User: The target is Flavodoxin reductase (Ferredoxin-NADPH reductases) family 1/Vanillate O-demethylase oxidoreductase, from Pseudomonadota.

Target sequence: MSILNVKVADVEQVTDVVKHFTLVQENGEPLPHFSGGSHVVVSMNINGRIHRNPYSLMGSTANTDSYHISVRKQENSRGGSVFMHEQVKPGSRLQITYPVNLFAISKMGRRHILIAGGIGITPFMSQIADLNRLGYDYELHYAYRSPENAAFREKLEAMCGDRVHFYVESEGGRLDIPDLLSHQPLGTHVYICGPDPMVKALHINAKELGWPENHVHSEEFTAPPVGDEFKVQLKQSGVELVVPGDMSMLEAMEEAGIDAPFLCRGGACGRCEQQVLECDGVIMHNDHYLSDAEKASGNSIMPCVSRAKCSRLVLDF

Starting minibinder: NSLRKFLLDQSDKMLEDFRFDPEKNAEAIKALEKLKEFAEKGLKSEEDEEQAMKMLQEVEGVI

Here is the predicted structure of the unmutated complex.
């Protein structure tokens, strides 16, 4: 995958746990164009190991002199977000992928309902830039836990005017998803990015209310979790490798020189999927791509975010 | 090729959306058709894959 060499031009503390990073191309040229809902994958060298995490692009799509991403710090993680918060400063150099849009606004939607939970607000910031530029009919519904977690509230009020609605959980604010979905005209599309229970609730209610599947859009990225070390055998190539506790299976394959498929690295797109031939233990599924039935079957795994607790895992690769 | 499958699926989805207004979306449709034709021939090298992703980025530039 093509790589962009970027430099951090600015770092802003948005909340106690969220930082905003402004990225510019090292060669001084404008960065590639993107559309609202795009993401990039950031490579981080952490104690000699390369960690790769997806982050949504938040900024203007009309001016790509810079890219904008935000990172929520998660202390109980393998360290990518902690590295971004503690080690990355103005002048730091990073490698990122070209942008890919897996969460696009439909051009045929007559009305667009955007539903954000927590840090899931980030893809909507660039989507709203596009919606405003194109003159599309939209509403934003943004839920977060408490007033101190209100990332970008003032910016959103400025961007959206009376089209934004806030739901602060600690103050009793609660988005009524069934009610919101019940009162939309034909041709409406709905978009959700947020915690897994919220995304699942949207899909369940949309299906019960008869929304066409192609009118309901979601995106979830998961960082690869820390876990126990385990071994993987790649049957077709004949390679055996060890997956350390602080690396994803995909990253361990790449460190071993294996050209494994990937795209989002966040469990959303399905490109990394591998067939499981043998597992003498349990697969720890952390993706948002495989169905519950597919996960229960044990026949597939998403190496970008999933792990195994086993002495023997064999992939058809 | 899993990238080939991804690009074909994405191109078909985007073409379905854009073809509802073919006059407005003519440049995007043309760029997507070009990408789809390229991916249909197979992505046999890393250079092919890089070119295909560049073509997808060019679609983003004409939206």
């Amino acid at each position: 995958m093509s790589i962009l060499n970027v430099k951090v031009a600015d770092v802003e503390q948005v909340t106690d746990v969220v930082k905003h990073f402004t990225l510019v191309q090292e060669n001084g040229e404008p960065l590639p164009h993107f559309s609202g809902g795009s993401h990039v994958v950031v490579s981080m060298n952490i104690n000699g190991r390369i960690h790769r995490n997806p982050y949504s692009l938040m900024g203007s799509t009309a001016n790509t002199d810079s890219y904008h991403i935000s990172v929520r710090k998660q202390e109980n993680s393998r360290g990518g977000s902690v590295f971004m918060h503690e080690q990355v400063k103005p002048g730091s150099r990073l490698q990122i992928t070209y942008p890919v849009n897996l969460f696009a606004i439909s051009k045929m939607g007559r009305r667009h309902i955007l539903i954000a939970g927590g840090i899931g607000i980030t893809p909507f910031m660039s989507q709203i830039a596009d919606l405003n530029r194109l003159g599309y009919d939209y509403e934003l519904h943004y839920a977060y836990r408490s007033p101190e977690n209100a990332a970008f509230r003032e910016k959103l009020e400025a961007m959206c005017g009376d089209r934004v609605h806030f739901y602060v959980e600690s103050e009793g604010g609660r988005l009524d998803i069934p009610d919101l979905l019940s009162h939309q005209p034909l041709g409406t599309h709905v978009y959700i990015c947020g915690p897994d229970p919220m995304v699942k609730a949207l899909h369940i209610n949309a299906k019960e209310l008869g929304w066409p599947e192609n009118h309901v859009h979601s995106e979830e990225f998961t960082a690869p979790p820390v876990g126990d070390e385990f071994k993987v055998q790649l049957k077709q190539s004949g390679v055996e490798l060890v997956v350390p506790g602080d690396m994803s299976m995909l990253e361990a394959m790449e460190e071993a020189g294996i050209d494994a498929p990937f795209l989002c690295r966040g469990g959303a797109c399905g490109r990394c999927e591998q067939q499981v031939l043998e597992c003498d233990g349990v697969i720890m599924h952390n993706d948002h791509y495989l169905s519950d039935a597919e996960k229960a079957s044990g026949n597939s795994i998403m190496p970008c975010v999933s792990r195994a607790k086993c002495s023997r895992l064999v992939l058809d690769f | 090729n899993s990238l080939r499958k991804f690009l074909l699926d994405q191109s078909d989805k985007m073409l379905e959306d854009f073809r509802f207004d073919p006059e407005k979306n003519a440049e995007a449709i043309k760029a997507l058709e070009k990408l789809k034709e390229f991916a249909e021939k197979g992505l046999k090298s890393e250079e092919d894959e890089e070119q295909a992703m560049k073509m997808l980025q060019e679609v983003e530039g004409v939206i």

Reply: All structures and binding effects discussed here are computed predictions rather than measurements.

User: The first variant changes the binder with p.Phe20Ile in helix 1, p.Glu60Leu in helix 3 and p.Ile63Glu at the C-terminus. How does it fare?

Reply: The starting binder has no reliable placement on the target, so the old residues have no assignable partners. The variant ranks lower, and the start remains the running best. The new pose is also uncertain, and no single swap can be blamed.

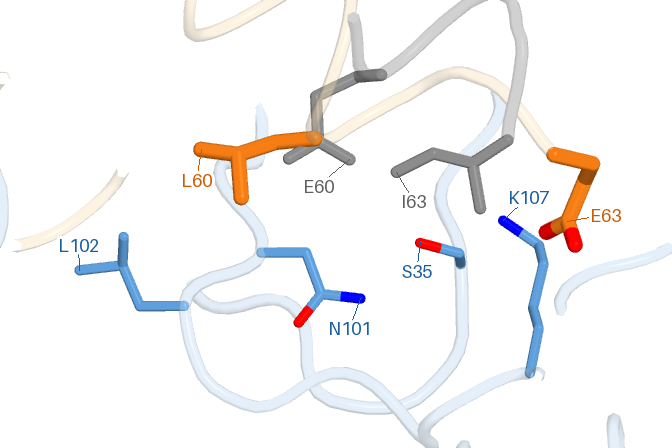
Swaps p.Glu60Leu and p.Ile63Glu are shown with target Ser35, Asn101, Leu102 and Lys107, the old binder laid onto the new pose (old side chains gray, new orange, target residues blue). Throughout, dashed lines are the polar contacts of just the one model drawn; the description keeps to bonds found in a majority of the models.

User: What about p.Asp17Gln in helix 1?

Reply: What Asp17 touches in the starting binder is unknown. The swap is predicted to be harmful. It removes a negative charge and lengthens the side chain, but no dependable contacts show which matters.

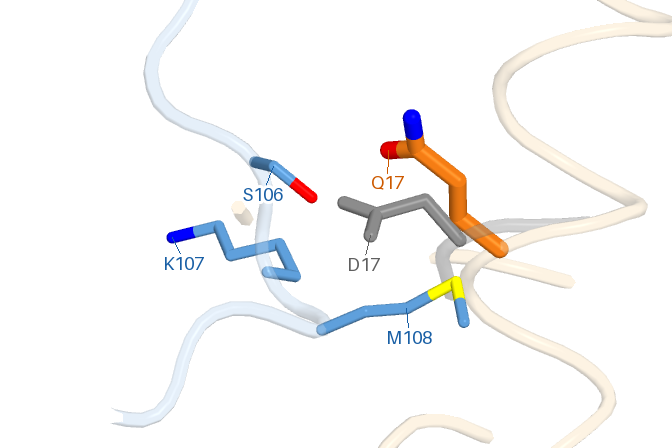
Swap p.Asp17Gln is shown with target Ser106, Lys107 and Met108.

User: And p.Phe6Asp, in the same helix?

Reply: Binder Phe6 likewise has no established partner. The modelled interaction gets weaker. Trading an aromatic ring for a small acid may remove useful nonpolar surface, though the pose is too uncertain to confirm that.

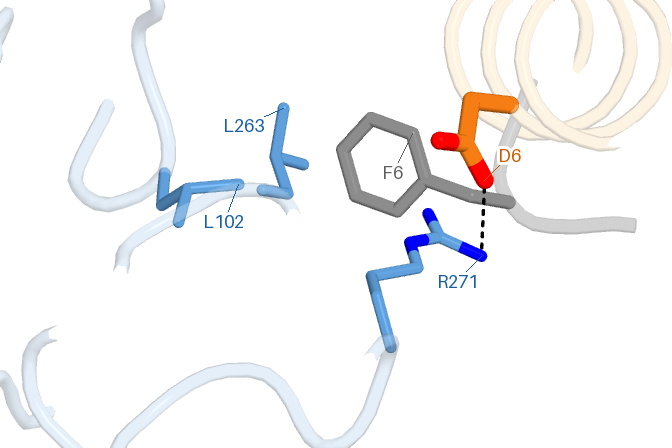
Swap p.Phe6Asp appears with target Leu102, Leu263 and Arg271.

User: Suppose p.Met14Arg, p.Ala28Ile and p.Val59Ile come together, one in each helix.

Reply: None of the old residues can be placed against the target. This variant ranks about level with the start and is not kept. It adds a positive charge and nonpolar bulk without settling the pose, and the individual effects could be small or could cancel.

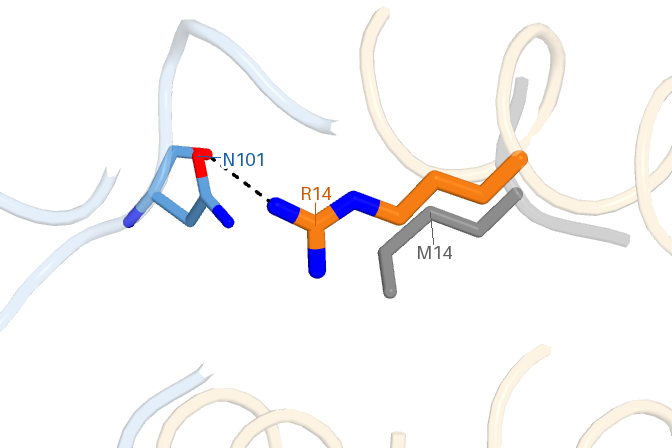
Swap p.Met14Arg is drawn with target Asn101.

User: What happens with p.Asp17Val in helix 1, plus p.Met53Ile and p.Gln57Met in helix 3?

Reply: The original contacts are again undefined. By the score, the combination is inferior. Two polar side chains become nonpolar, but there is no trustworthy interface to explain the loss.

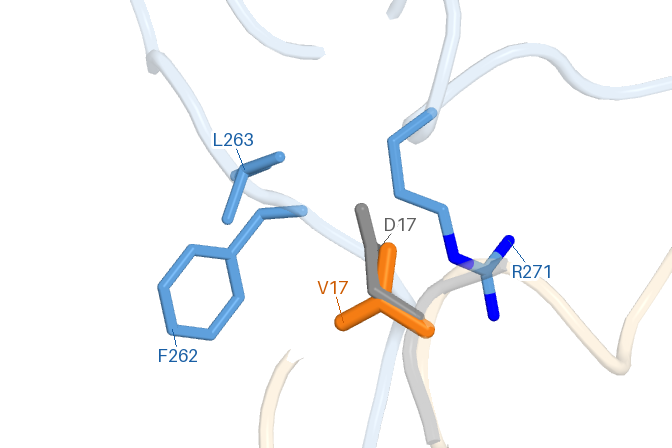
Swap p.Asp17Val is shown with target Phe262, Leu263 and Arg271, the old binder laid onto the new pose.

User: How does p.Glu49Asp in helix 3 do?

Reply: Binder Glu49 has no known partner. The swap is predicted to be harmless but brings no gain, so the start stays. The pose remains unresolved; keeping the charge on a slightly shorter side chain may simply change little.

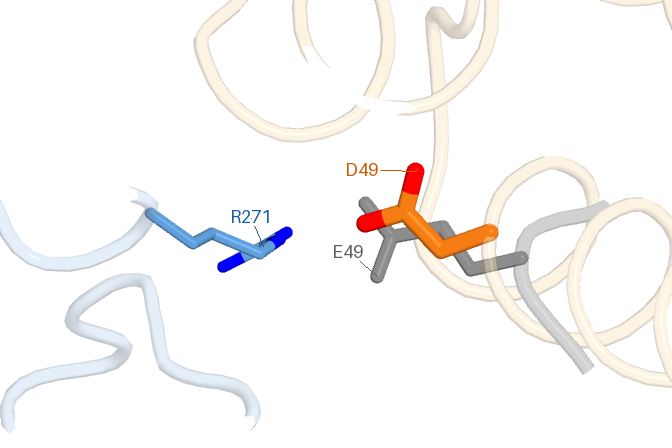
Swap p.Glu49Asp appears with target Arg271.

User: What of p.Leu3Lys in helix 1, with p.Met53Ile and p.Glu60Lys in helix 3?

Reply: The starting model cannot say what these positions touch. The variant ranks below the running best. The lysines make the binder's net charge less negative, but an uncertain pose cannot tie the result to charge.

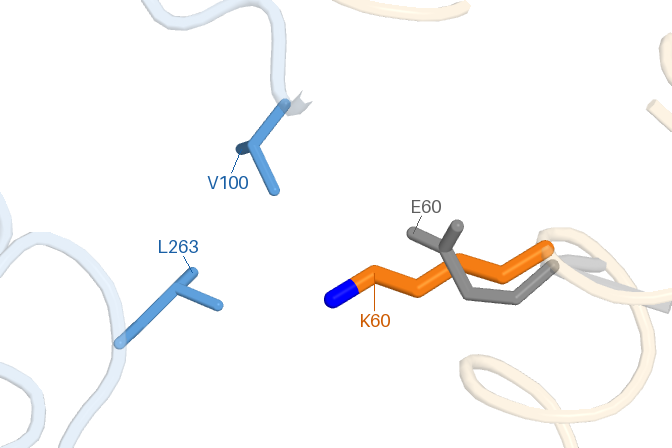
Swap p.Glu60Lys is drawn with target Val100 and Leu263, the old binder superimposed on the new pose.

User: And p.Ser2Glu and p.Asp17Leu in the binder's helix 1, with p.Gln57Tyr in helix 3?

Reply: Their original partners are unclear too. Together the swaps are predicted to be harmful, and no reliable pose emerges. Every replacement of binder Asp17 so far accompanies a loss, which suggests the aspartate is useful, although only p.Asp17Gln tests it alone.

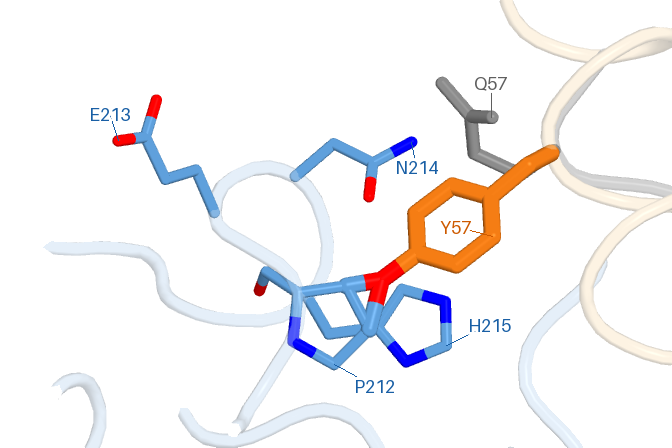
Swap p.Gln57Tyr is shown with target Pro212, Glu213, Asn214 and His215, the old binder laid onto the new pose.

User: What does p.Glu60Leu do by itself?

Reply: Glu60, in helix 3, has no assignable contact in the starting binder. With leucine there, the modelled interaction weakens. Placement is still doubtful, but the result fits a preference for glutamate here, as do both earlier combinations that replace it.

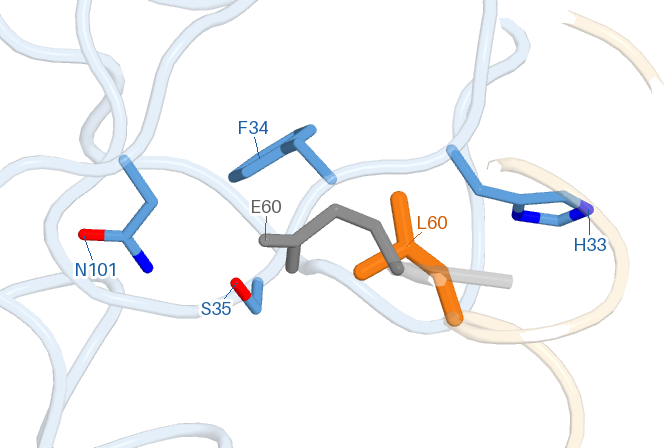
Swap p.Glu60Leu appears with target His33, Phe34, Ser35 and Asn101.

User: How about p.Phe18Trp in helix 1?

Reply: The target neighbours of binder Phe18 are undetermined. The ranking is essentially unchanged, and the swap is dropped. A larger aromatic ring seems tolerated, though it does not resolve the pose.

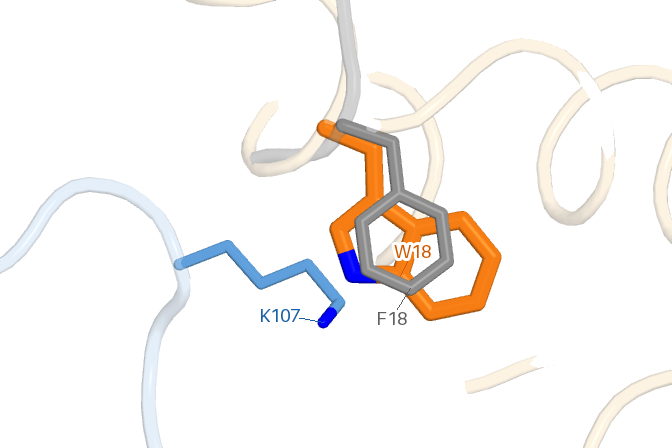
Swap p.Phe18Trp is drawn with target Lys107.

User: And p.Met14Arg alone, in helix 1?

Reply: Binder Met14 has no defined contact. This variant ranks higher and becomes the running best. Arg14 only grazes target Ser35, Asn101 and Ala104. Its charged tip may suit these partly polar loops better than methionine does, though such light contacts explain little. The earlier level result suggests that p.Ala28Ile, p.Val59Ile or both offset the benefit.

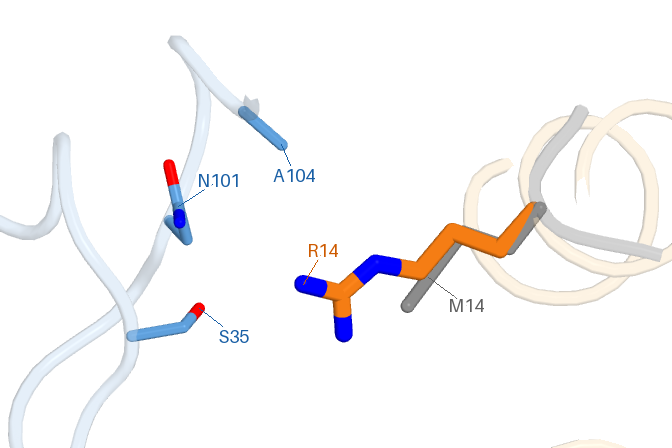
Swap p.Met14Arg is shown with target Ser35, Asn101 and Ala104.

User: With Arg14 carried forward, what does p.Asn25Asp in helix 2 do?

Reply: Binder Asn25 just brushes target Lys107. The variant is inferior by the score and is set aside. Yet Asp25 forms a salt bridge with that lysine, and binder Gln57 gains packing against target Pro99 and a hydrogen bond to its backbone. These contacts do not explain the loss, and they show that an added salt bridge need not improve a design.

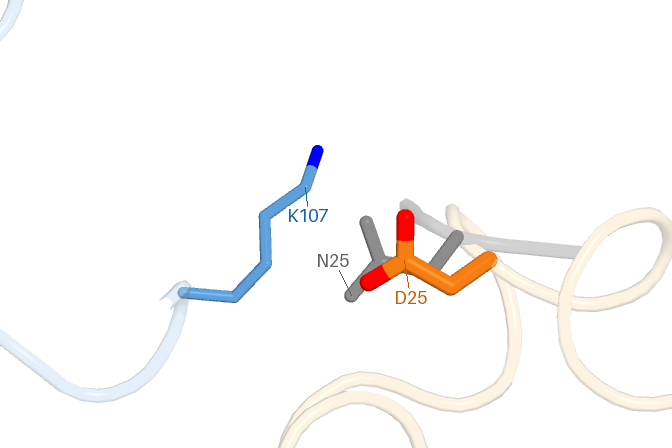
Swap p.Asn25Asp appears with target Lys107.

User: What about p.Leu7Phe and p.Phe20Val in helix 1, together with p.Gln57Ala in helix 3?

Reply: In the running best, Leu7 has no consistent target contact, Phe20 rests against target Met108, and Gln57 lies against target Pro32. The modelled interaction gets much stronger, and all three swaps join the running best.

Phe7 still lacks a steady target partner, Val20 meets both target Lys107 and Met108, and Ala57 keeps the contact with Pro32. Elsewhere, binder Asp17 now packs against target Met108, and binder Glu50 against target Ser2. Smaller side chains at 20 and 57 may let both helices sit closer to the target's loops, but no swap can be credited individually.

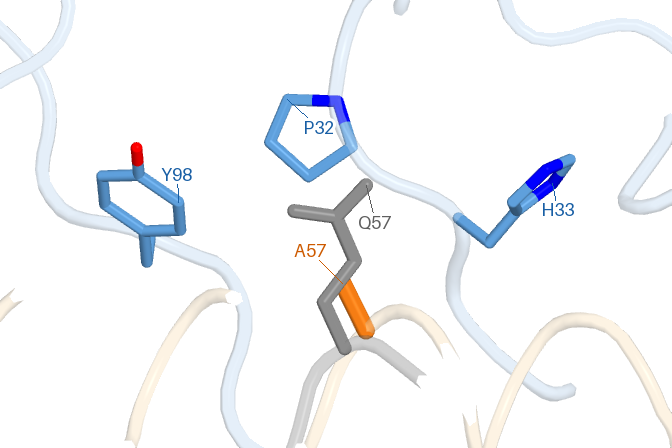
Swap p.Gln57Ala is drawn with target Pro32, His33 and Tyr98.

User: On that background, how does p.Leu56Asn in helix 3 fare?

Reply: Binder Leu56 makes no persistent contact with the target. The swap is predicted to be helpful and is carried forward. Asn56 lightly touches target Pro99, while binder Gln10 gains a hydrogen bond to the backbone of target Asn101. The benefit may be indirect, with a smaller polar residue letting the binder seat itself differently.

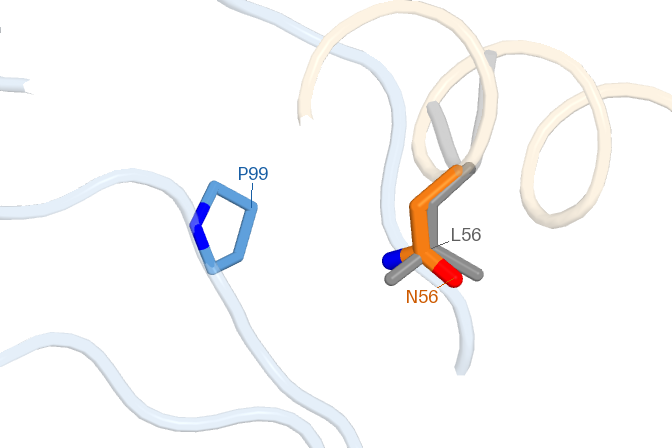
Swap p.Leu56Asn is shown with target Pro99.

User: What does p.Glu50Leu do in the same helix?

Reply: Binder Glu50 lies against target Ser2 and hydrogen-bonds to it through its own backbone. The variant ranks about the same as the running best, so glutamate stays. Leu50 sits against target Tyr98 instead, and nonpolar contact with that ring may roughly repay what is lost.

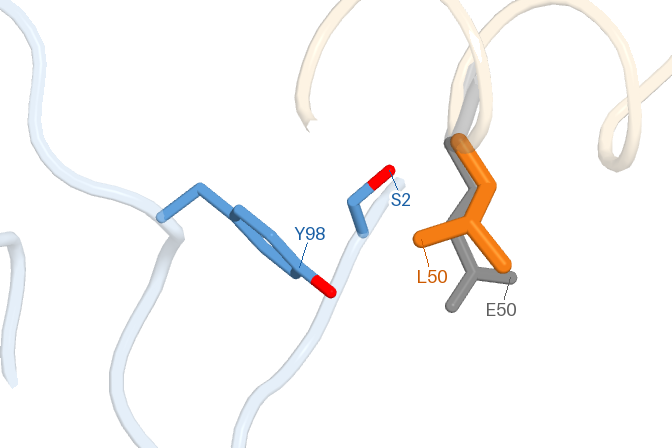
Swap p.Glu50Leu appears with target Ser2 and Tyr98.

User: And p.Gln10Asn and p.Asp17Gln in helix 1, with p.Glu50Pro in helix 3?

Reply: Binder Gln10 hydrogen-bonds to the backbone of target Asn101, and Glu50 engages target Ser2. Binder Asp17 nestles against target Ser106 and Lys107, hydrogen-bonding to Ser106 and to the backbones of Lys107 and Met108. The variant ranks lower and is not kept.

Gln17 still lies along that loop, but of those hydrogen bonds only the one to Lys107 survives. Asn10 and Pro50 merely skim their partners. Binder Met53 gains contact with target Ser2, while binder Val20 and Lys54 lose their packing against target Lys107 and Tyr98, respectively. A short carboxylate probably suits the loop's backbone NH groups better than glutamine does, and proline may disturb helix 3, but these effects are not separated.

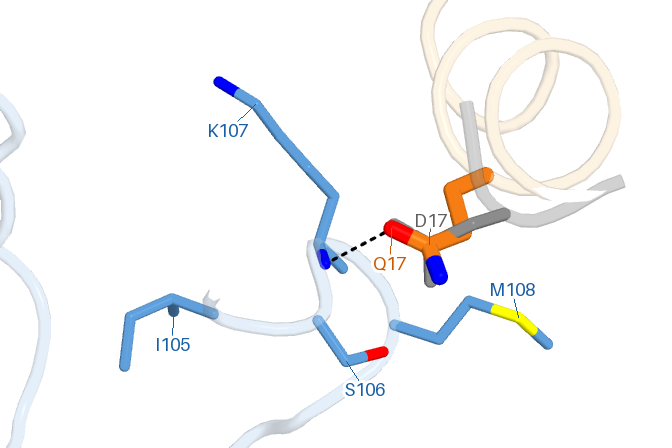
Swap p.Asp17Gln is drawn with target Ile105, Ser106, Lys107 and Met108.

User: What does p.Gln10Asn do alone?

Reply: In the running best, Gln10 reaches from helix 1 to the backbone of target Asn101. Shortening it is predicted to be harmless, with no gain, so glutamine stays. Asn10 loses the hydrogen bond and makes only glancing contact there. That bond therefore seems dispensable, and the preceding loss more likely involves p.Asp17Gln, p.Glu50Pro or the combination.

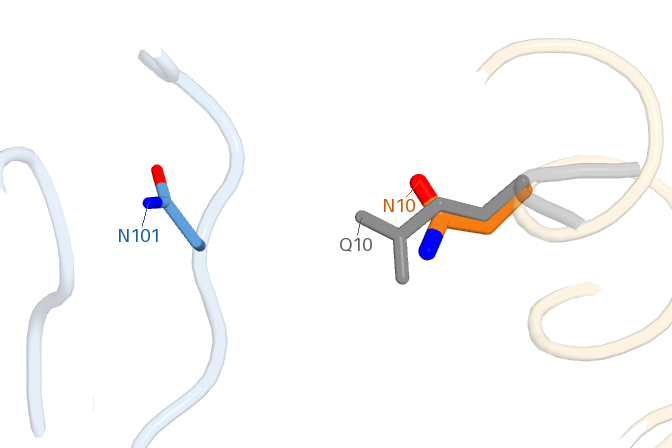
Swap p.Gln10Asn is shown with target Asn101.

User: Which design is best overall?

Reply: It carries p.Leu7Phe, p.Met14Arg, p.Phe20Val, p.Leu56Asn and p.Gln57Ala. It ranks far higher than the start, and its interface is predicted with confidence.

Final sequence: NSLRKFFLDQSDKRLEDFRVDPEKNAEAIKALEKLKEFAEKGLKSEEDEEQAMKMNAEVEGVI

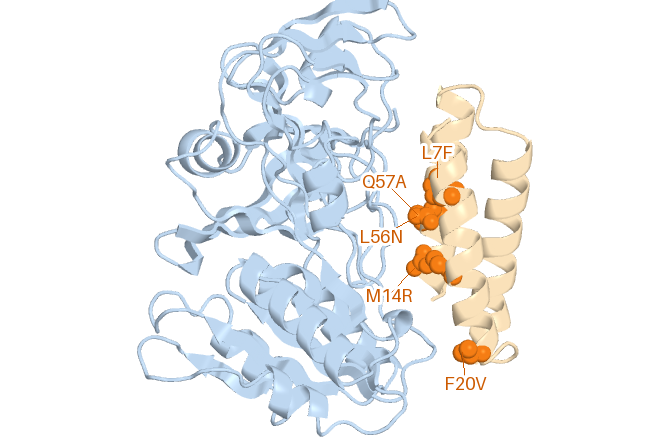
The whole final complex is shown with the target pale blue, the binder pale orange and the side chains that differ from the start as orange spheres.

User: What does this target want from a binder?

Reply: The predictions favor helices 1 and 3 lying across a site made mostly of loops. On helix 1, the clearest preference is for aspartate at 17, hydrogen-bonded to the target's Ser106 to Met108 loop, with nonpolar Phe18 and Val20 packed alongside. Binder Phe6 covers a hydrophobic patch of target Val100, Leu102 and Leu263, and binder Asp9 forms a salt bridge with target Arg271, though no variant tests that pair.

On helix 3, Glu60 rests against target Phe34 and hydrogen-bonds to target Ser35, which a leucine side chain could not do. Binder Met53 and Lys54 lay long side chains against target Tyr98, and Ala57 meets target Pro32.

The predictions also favor binder Arg14 and Asn56, polar residues that each help despite scant direct contact. Small side chains at 20 and 57 are supported only as a package with Phe7. Position 10 tolerates asparagine, and 50 tolerates leucine.

The swaps to avoid, by these predictions, are aspartate at binder position 6, replacements for Asp17 and leucine at 60. The final contacts suggest why, although the single swaps there come from the uncertainly placed starting design. Aspartate at 25 is also disfavored, despite its salt bridge with target Lys107.